Engineer: The target is the phage XkdN-like tail assembly chaperone (TAC) of Desulfuromonas thiophila: MKLQKMTQAWFDLPGDPDGAAFEIKHLRAGEIAKITEATSKRRFEFRKGESGELEPIPIFETDGAGERERVIAEAVAGWKNILDADGAPLECTAENRLRLCRELSEADFAALVLFVQDCRRKLAAEIKKQDEAREKN

The starting Fv, with each chain numbered sequentially, is: VH: EVQLVQSGAEVKKPGSSVKVSCKASGYTFTYNYINWVRQAPGQGLEWMGEILALYGWAFYAQKFQGRVTITADKSTSTAYMELSSLRSEDTAVYYCARDNFKSWFLVGFDYWGQGTTVTVSS VL: DIQMTQSPSSLSASVGDRVTITCRISENIINGLAWYQQKPGKAPKLLIYAASNLEDGVPSRFSGSGSGTDFTLTISSLQPEDFATYYCQHIFFESYTFGQGTKLEIK

The two are predicted to dock like this:
């Protein structure tokens, strides 16, 4: 049994004036499942059916903001050139990963969310390529 | 209202390339994924790849890696899919579709282009 | 790699019938599944996202259920306009795979 060689990688944030970069780690399916469960609830809405009677429709409601925060908190292993409001370096701690999500502008947070998603896609593709090379041997 | 309008039908010879366009309107193009899906006559749907215009990073289904190129032009809100080395089995309707991104892990393609028929024949 | 099996491949039913279509996935995807309707000559239309959530404008006779590996689309009372092909889609972040489709024909 061998551990996976690549489980995280560094990615530069494109066009950032401070040269920000993030170390992104691979999240396994079980880790993703836990986040989804923690940010989702089931409730019912009643809507008129074809016969005019109210019918319960199950809704799987997701706390989208909470989901985005948790994914960033779990997927970001490190960063460079992230500054606090006074321009001092902000350390990549669990607390500060949540601060990042909560204290960025809406636009910067939306861009960060999408950046992390693209990094995770690149990392997952590289891991899959490595696994296929192992199985060939 | 969200609209995706694709370029017109194309007839191509084997070995050539086709480039299909998808012009988006009614939403913030830069912050949403565009996906490409094809459907051969009488067949199911087949995902080809996606792009986010914000970073210009494209991701491809392994089957199409090396033959497909997906790009986006932020200034015109237009995505492009180019398929090279065409074969007769590439005859299909090609769709662009927006990823609604309602949840990080639970997305769906909520708006689709009208489709572009590409016919590959001698 | 994630495998998807959609069943049945075709189905005949009468107006007013309750119709059930299933999608089985080889891995636990929690609720990362969408359902689409496609009529001949038209682009697919999103019906259900996140396994059970109705897209805006979709009639309440459509419902989705299931989690993990087994998912179901139900039409509670079939209408003439529901003649179409239906697709499930796995949308978990690493794979966007469509099921093979179910052609629903009205008797």
């Amino acid at each position: 049994m061998k551990l996976q060689k690549m489980t995280q990688a560094w990615f530069d944030l494109p066009g950032d004036p401070d040269g920000a970069a993030f170390e992104i780690k691979h999240l396994r399916a079980g880790e993703i499942a836990k986040i989804t469960e923690a940010t989702s609830k089931r409730r019912f809405e009643f809507r008129k059916g074809e016969s005019g009677e109210l019918e319960p429709i199950p809704i799987f409601e997701t706390d989208g903001a909470g989901e985005r925060e948790r994914v960033i908190a779990e997927a970001v292993a490190g960063w460079k050139n992230i500054l606090d409001a006074d321009g001092a370096p902000l350390e990549c701690t669990a607390e500060n990963r949540l601060r990042l999500c909560r204290e960025l502008s809406e636009a910067d947070f939306a861009a960060l969310v999408l950046f992390v998603q693209d990094c995770r896609r690149k990392l997952a593709a590289e891991i899959k390529k490595q696994d296929e090379a192992r199985e060939k041997n | 209202e969200v609209q995706l309008v694709q370029s017109g039908a194309e007839v191509k010879k084997p070995g050539s390339s086709v480039k299909v366009s998808c012009k988006a309107s009614g939403y913030t193009f830069t912050y949403n994924y565009i996906n490409w899906v094809r459907q051969a006559p009488g067949q199911g749907l087949e995902w080809m790849g996606e792009i986010l215009a914000l970073y210009g990073w494209a991701f491809y289904a392994q089957k199409f890696q090396g033959r497909v190129t997906i790009t986006a032009d932020k200034s015109t809100s237009t995505a492009y899919m180019e398929l090279s080395s065409l074969r007769s089995e590439d005859t299909a309707v090609y769709y662009c579709a927006r990823d609604n991104f309602k949840s990080w892990f639970l997305v769906g393609f909520d708006y689709w282009g009208q489709g572009t028929t590409v016919t590959v024949s001698s | 790699d994630i495998q998807m099996t959609q069943s049945p491949s075709s189905l005949s039913a009468s107006v007013g019938d309750r119709v059930t279509i299933t999608c089985r996935i080889s891995e636990n995807i929690i609720n990362g599944l969408a359902w689409y309707q496609q009529k001949p000559g038209k682009a697919p239309k999103l019906l259900i996202y996140a396994a059970s959530n109705l897209e805006d404008g979709v009639p309440s006779r459509f419902s989705g259920s299931g989690s993990g590996t087994d998912f179901t689309l139900t039409i509670s009372s079939l209408q003439p306009e529901d003649f179409a092909t239906y697709y499930c889609q796995h949308i978990f972040f690493e794979s966007y795979t469509f099921g093979q489709g179910t052609k629903l024909e009205i008797k």

Analyst: All structures and outcomes here are computed predictions, with nothing measured in a lab.

Engineer: The first step is VH F59Y with VL L54H. VH F59 rests against target D118, R121 and K122, while VL L54 grazes target R47. What happens?

Analyst: Predicted affinity decreases sharply. No reliable binding arrangement emerges, so contacts cannot explain the loss.

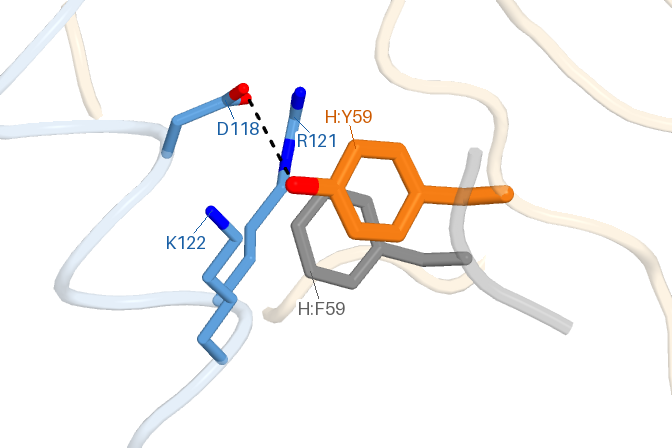
VH F59Y beside target D118, R121 and K122, with the old side chain gray, the new orange and the target blue. Here and below, any dashes link polar atoms that lie close in one sampled model; the text follows the consensus of the predictions, so the two can differ.

Engineer: What about VH K102I/W104F? K102 has no stable contact, and W104 sits among target E67, R68, V71, I72, V113, V116 and Q117.

Analyst: This comes out ahead in the prediction and becomes the current lead. VH F104 keeps the backbone hydrogen bond to target E67 and trades I72 for R120, while VH I102 brushes target R68. The smaller ring may fit this partly hydrophobic pocket better, though neither replacement is isolated.

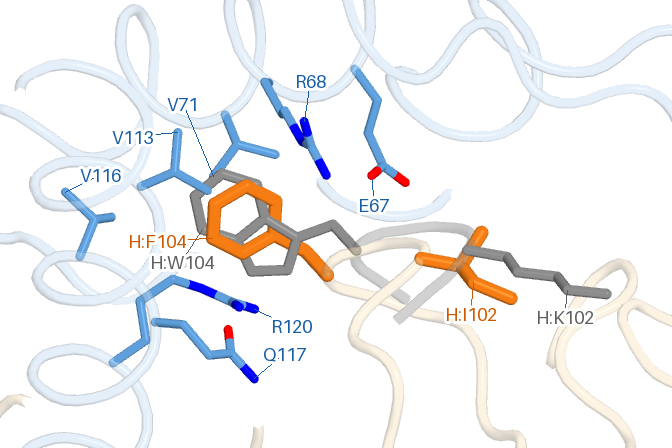
VH K102I/W104F with target E67, R68, V71, V113 and R120.

Engineer: Next is VH Y31F with VL F93E. The tyrosine touches target A111 and L114, the phenylalanine target H26 and A124.

Analyst: The pair is predicted to be beneficial and joins the current lead. VH F31 adds target A110, and VL E93 makes a backbone hydrogen bond to target R121. Either that bond or shedding a hydroxyl beside a nonpolar patch could help.

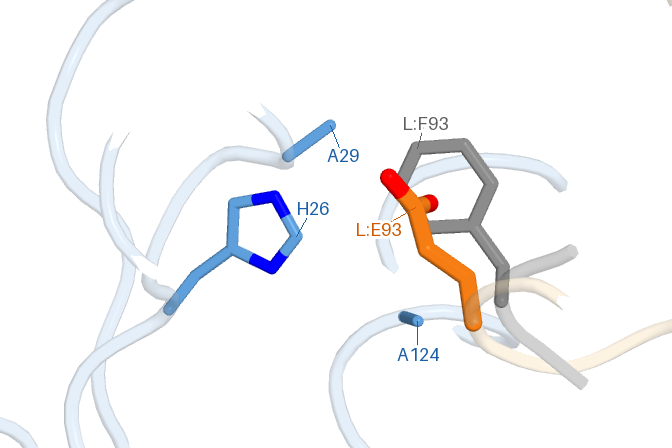
VL F93E with target H26, A29 and A124.

Engineer: And VH W57T/F101E? W57 covers target F115, D118, C119 and K122; F101 meets target V113, L114 and Q117.

Analyst: That is a far poorer predicted binder. VH T57 hydrogen-bonds to target D118 but covers less surface, and VH E101 only skims target R68. A carboxylate probably suits the hydrophobic patch at target V113 and L114 badly.

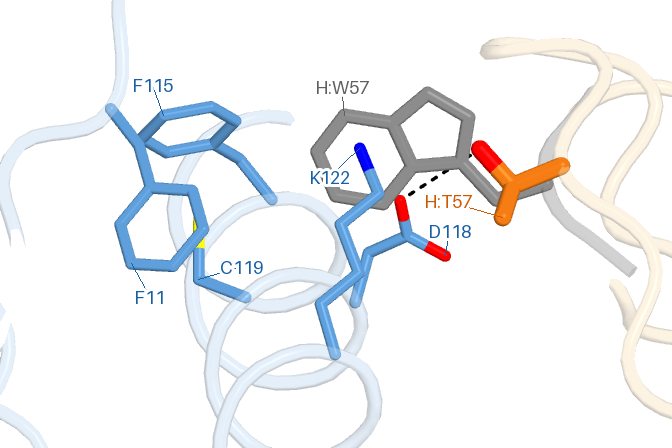
VH W57T with target F115, D118, C119 and K122.

Engineer: How does VH Y55F/W57T with VL I30Y fare? VH Y55 touches target L13, P14, L114 and F115 and hydrogen-bonds to the A111 backbone. VH W57 sits as before, and VL I30 meets target A33.

Analyst: It comes out behind the current lead in the prediction. VH T57 again bonds to target D118, and VL Y30 adds target A29 and G30. VH F55 lacks the hydroxyl that bonded to target A111, a plausible cost.

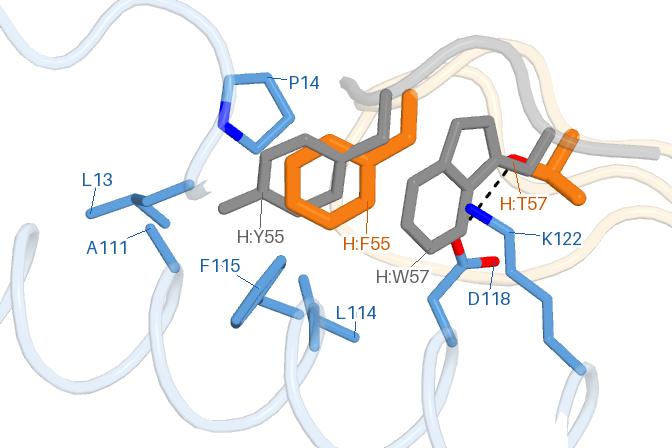
VH Y55F/W57T with target P14, A111, F115 and D118.

Engineer: Consider VH L52I/F104W. L52 leans on target L114, and F104 fills the pocket around target V71, V113 and V116, reaching R120.

Analyst: This is predicted to be strongly deleterious. VH I52 retains target L114, and VH W104 gains target I72 and a bond to Q117 but loses R120. VH F31 and Y33 also lose interactions, suggesting that extra bulk or altered branching shifts the neighboring loop.

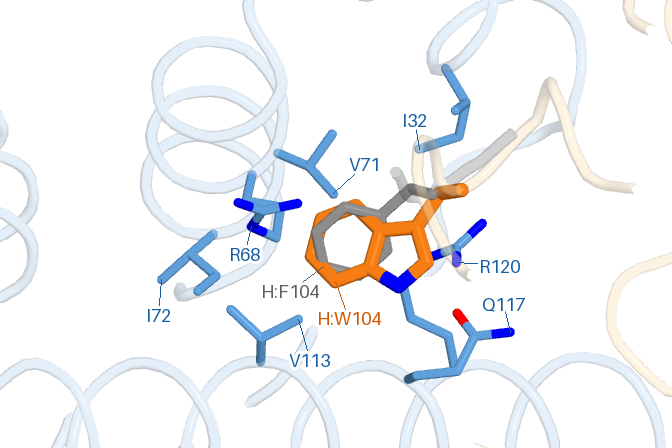
VH F104W with target V71, I72, V113, Q117 and R120.

Engineer: What of VH Y33R/F59Y? Y33 hydrogen-bonds to target D118, and F59 lies across target D118, R121 and K122.

Analyst: Predicted affinity decreases. VH R33 forms a salt bridge with target D118 and bonds to Q117, but VH Y59 keeps only target R121. Its added hydroxyl may unseat the ring.

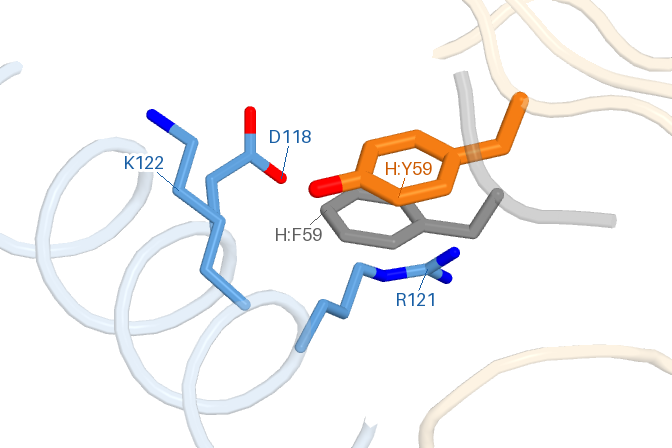
VH F59Y with target D118, R121 and K122.

Engineer: Then VH F59W/F105Y? F59 has those same partners, and F105 touches target I32.

Analyst: It falls far behind in the prediction. VH W59 loses target D118, and VH Y105 moves from target I32 to T36. Either site may have little room for a larger aromatic.

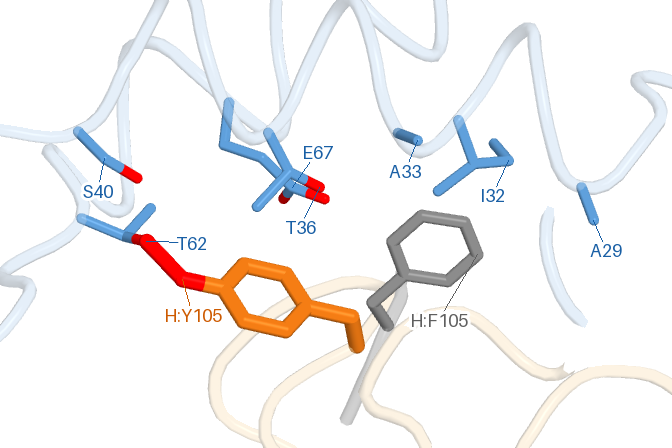
VH F105Y with target I32, T36 and E67.

Engineer: VH F59Q/F104E replaces the ring over target R121 and the ring beside target V71 and V113. What follows?

Analyst: The change is predicted to be very harmful. The complex cannot be placed with confidence, so new contacts are unknown. Removing both rings and offering a charge to a largely nonpolar pocket is probably costly.

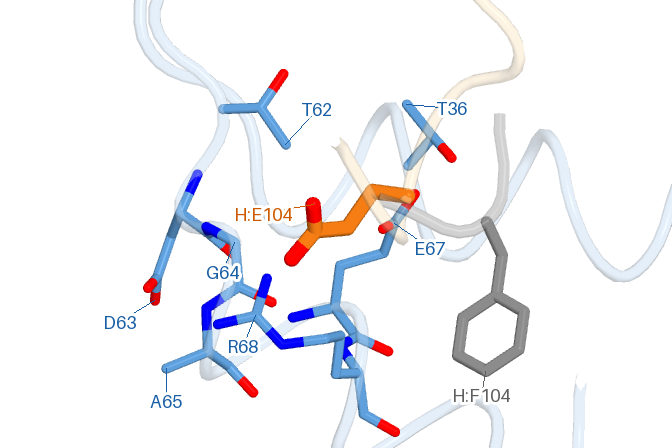
VH F104E laid onto the earlier design's pose, with target G64, E67 and R68.

Engineer: Take VH S103E/F104K with VL I30W. VH S103 grazes target E67, VH F104 occupies its pocket, and VL I30 touches target A33.

Analyst: The result is a poorer predicted binder. VH K104 has no lasting contact, VH E103 brushes target R68, and VL W30 meets target T36 and E37. VH I102 takes over target V113 and L114 from VH F101, apparently without making up for the lost ring.

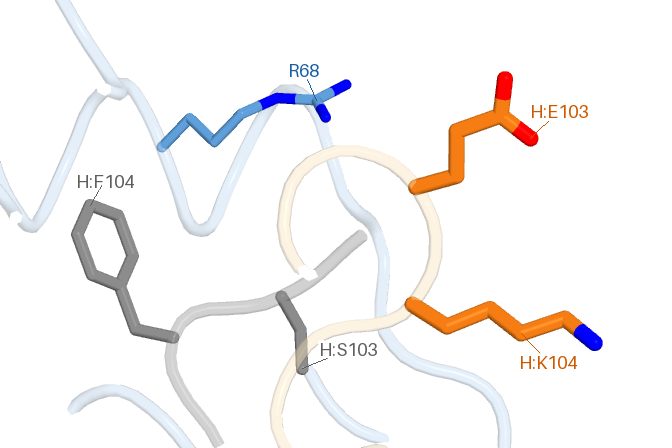
VH S103E/F104K near target R68, with the old binder laid onto the new pose.

Engineer: And VH Y55G/F101W with VL S52T? VH Y55 spans target P14, A111 and F115, VH F101 meets target V113, L114 and Q117, and VL S52 touches target F60.

Analyst: Predicted affinity decreases steeply. VH G55 merely skims target D118, VH W101 shifts to target A110 and L114, and VL T52 hardly reaches target F60. Losing the tyrosine's ring and hydrogen bond likely contributes.

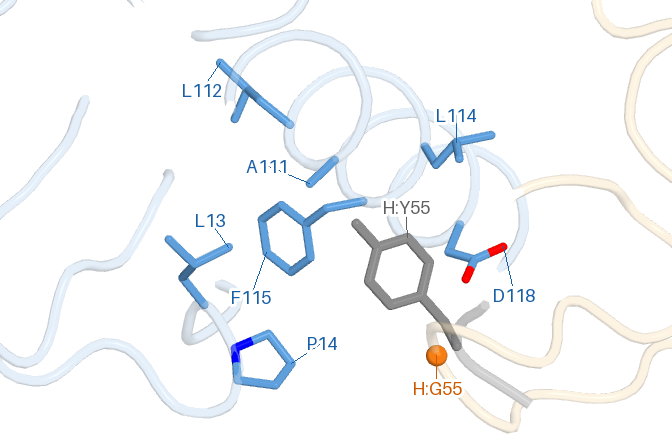
VH Y55G with target P14, A111, L114 and F115.

Engineer: How about VH I102V/F105R with VL N28L? VH I102 brushes target R68, VH F105 touches target I32, and VL N28 has no consistent partner.

Analyst: This step is predicted to be deleterious. VH V102 gains a backbone bond to target R68, VH R105 pairs with target E67, and VL L28 stays unengaged. The salt bridge may not repay the lost hydrophobic contact with target I32.

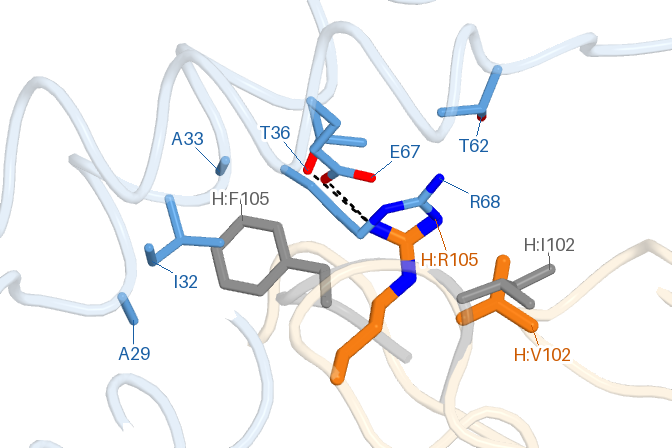
VH I102V/F105R with target I32, E67 and R68.

Engineer: What does VH Y33R/W57T/F101Q do? Y33 bonds to target D118, W57 covers target F115, D118, C119 and K122, and F101 touches target V113, L114 and Q117.

Analyst: Predicted affinity increases, making this the current lead. VH R33 forms a salt bridge with target D118 and bonds to Q117 and the L114 backbone, despite the like charge of R121 nearby. VH T57 bonds to target D118, and VH Q101 to target Q117. Y33R and W57T each appeared in losing combinations, so these polar groups may work together, or their earlier partners may have caused those losses.

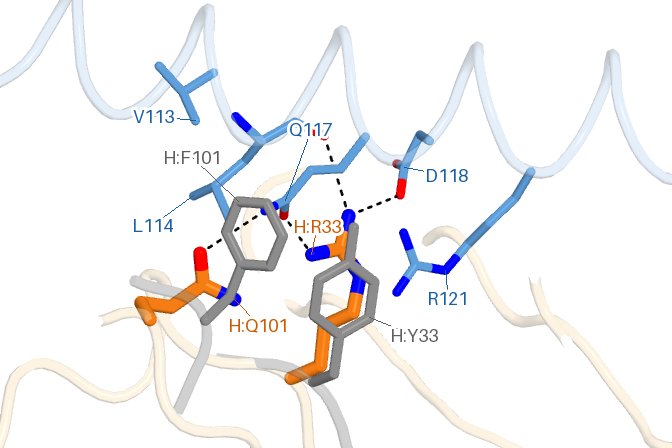
VH Y33R/F101Q with target L114, Q117, D118 and R121.

Engineer: And VH F31Y/T57W/F104W? F31 touches target A110 and L114, T57 bonds to target D118, and F104 makes backbone bonds to target E67 and Q117.

Analyst: These reversions come out behind in the prediction. VH Y31 adds target A111, VH W57 regains target F115 and K122, and VH W104 reaches target I32. However, the bonds from VH 57 to target D118 and VH 104 to target Q117 disappear, which may outweigh the broader contact.

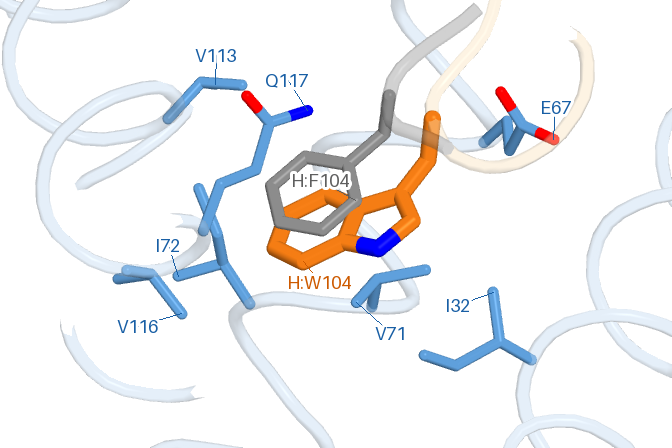
VH F104W with target I32, E67, V71, V113 and Q117.

Engineer: Which design is best overall?

Analyst: The current lead, carrying VH Y31F/Y33R/W57T/F101Q/K102I/W104F and VL F93E, is a far better predicted binder than the start: VH: EVQLVQSGAEVKKPGSSVKVSCKASGYTFTFNRINWVRQAPGQGLEWMGEILALYGTAFYAQKFQGRVTITADKSTSTAYMELSSLRSEDTAVYYCARDNQISFFLVGFDYWGQGTTVTVSS VL: DIQMTQSPSSLSASVGDRVTITCRISENIINGLAWYQQKPGKAPKLLIYAASNLEDGVPSRFSGSGSGTDFTLTISSLQPEDFATYYCQHIFEESYTFGQGTKLEIK

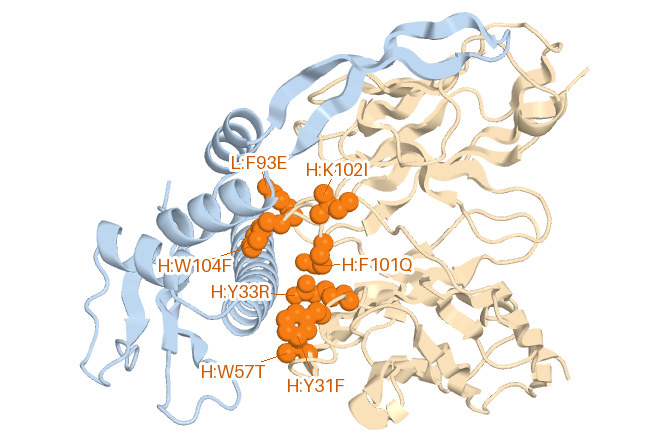
The final complex, with the target pale blue, the binder pale orange and side chains that differ from the start as orange spheres.

Engineer: What does this target want from a binder?

Analyst: The predictions favor aromatic anchors around a polar center. Phenylalanine suits VH 104 in the pocket of target V71, V113 and V116, VH 105 against target I32, and VH 59 across target D118, R121 and K122. VH Y55 supplies a ring for target P14 and F115 and a hydroxyl for the A111 backbone, while VH F31 and L52 cover target L114. At the center, VH R33, T57 and Q101 are favored as a set, bonding to target Q117 and D118.

The predictions disfavor tryptophan or charge at VH 104, larger or more polar residues at VH 59 and 105, glutamate at VH 101, and removing VH Y55. Because every step combines replacements, each single-position preference remains an inference.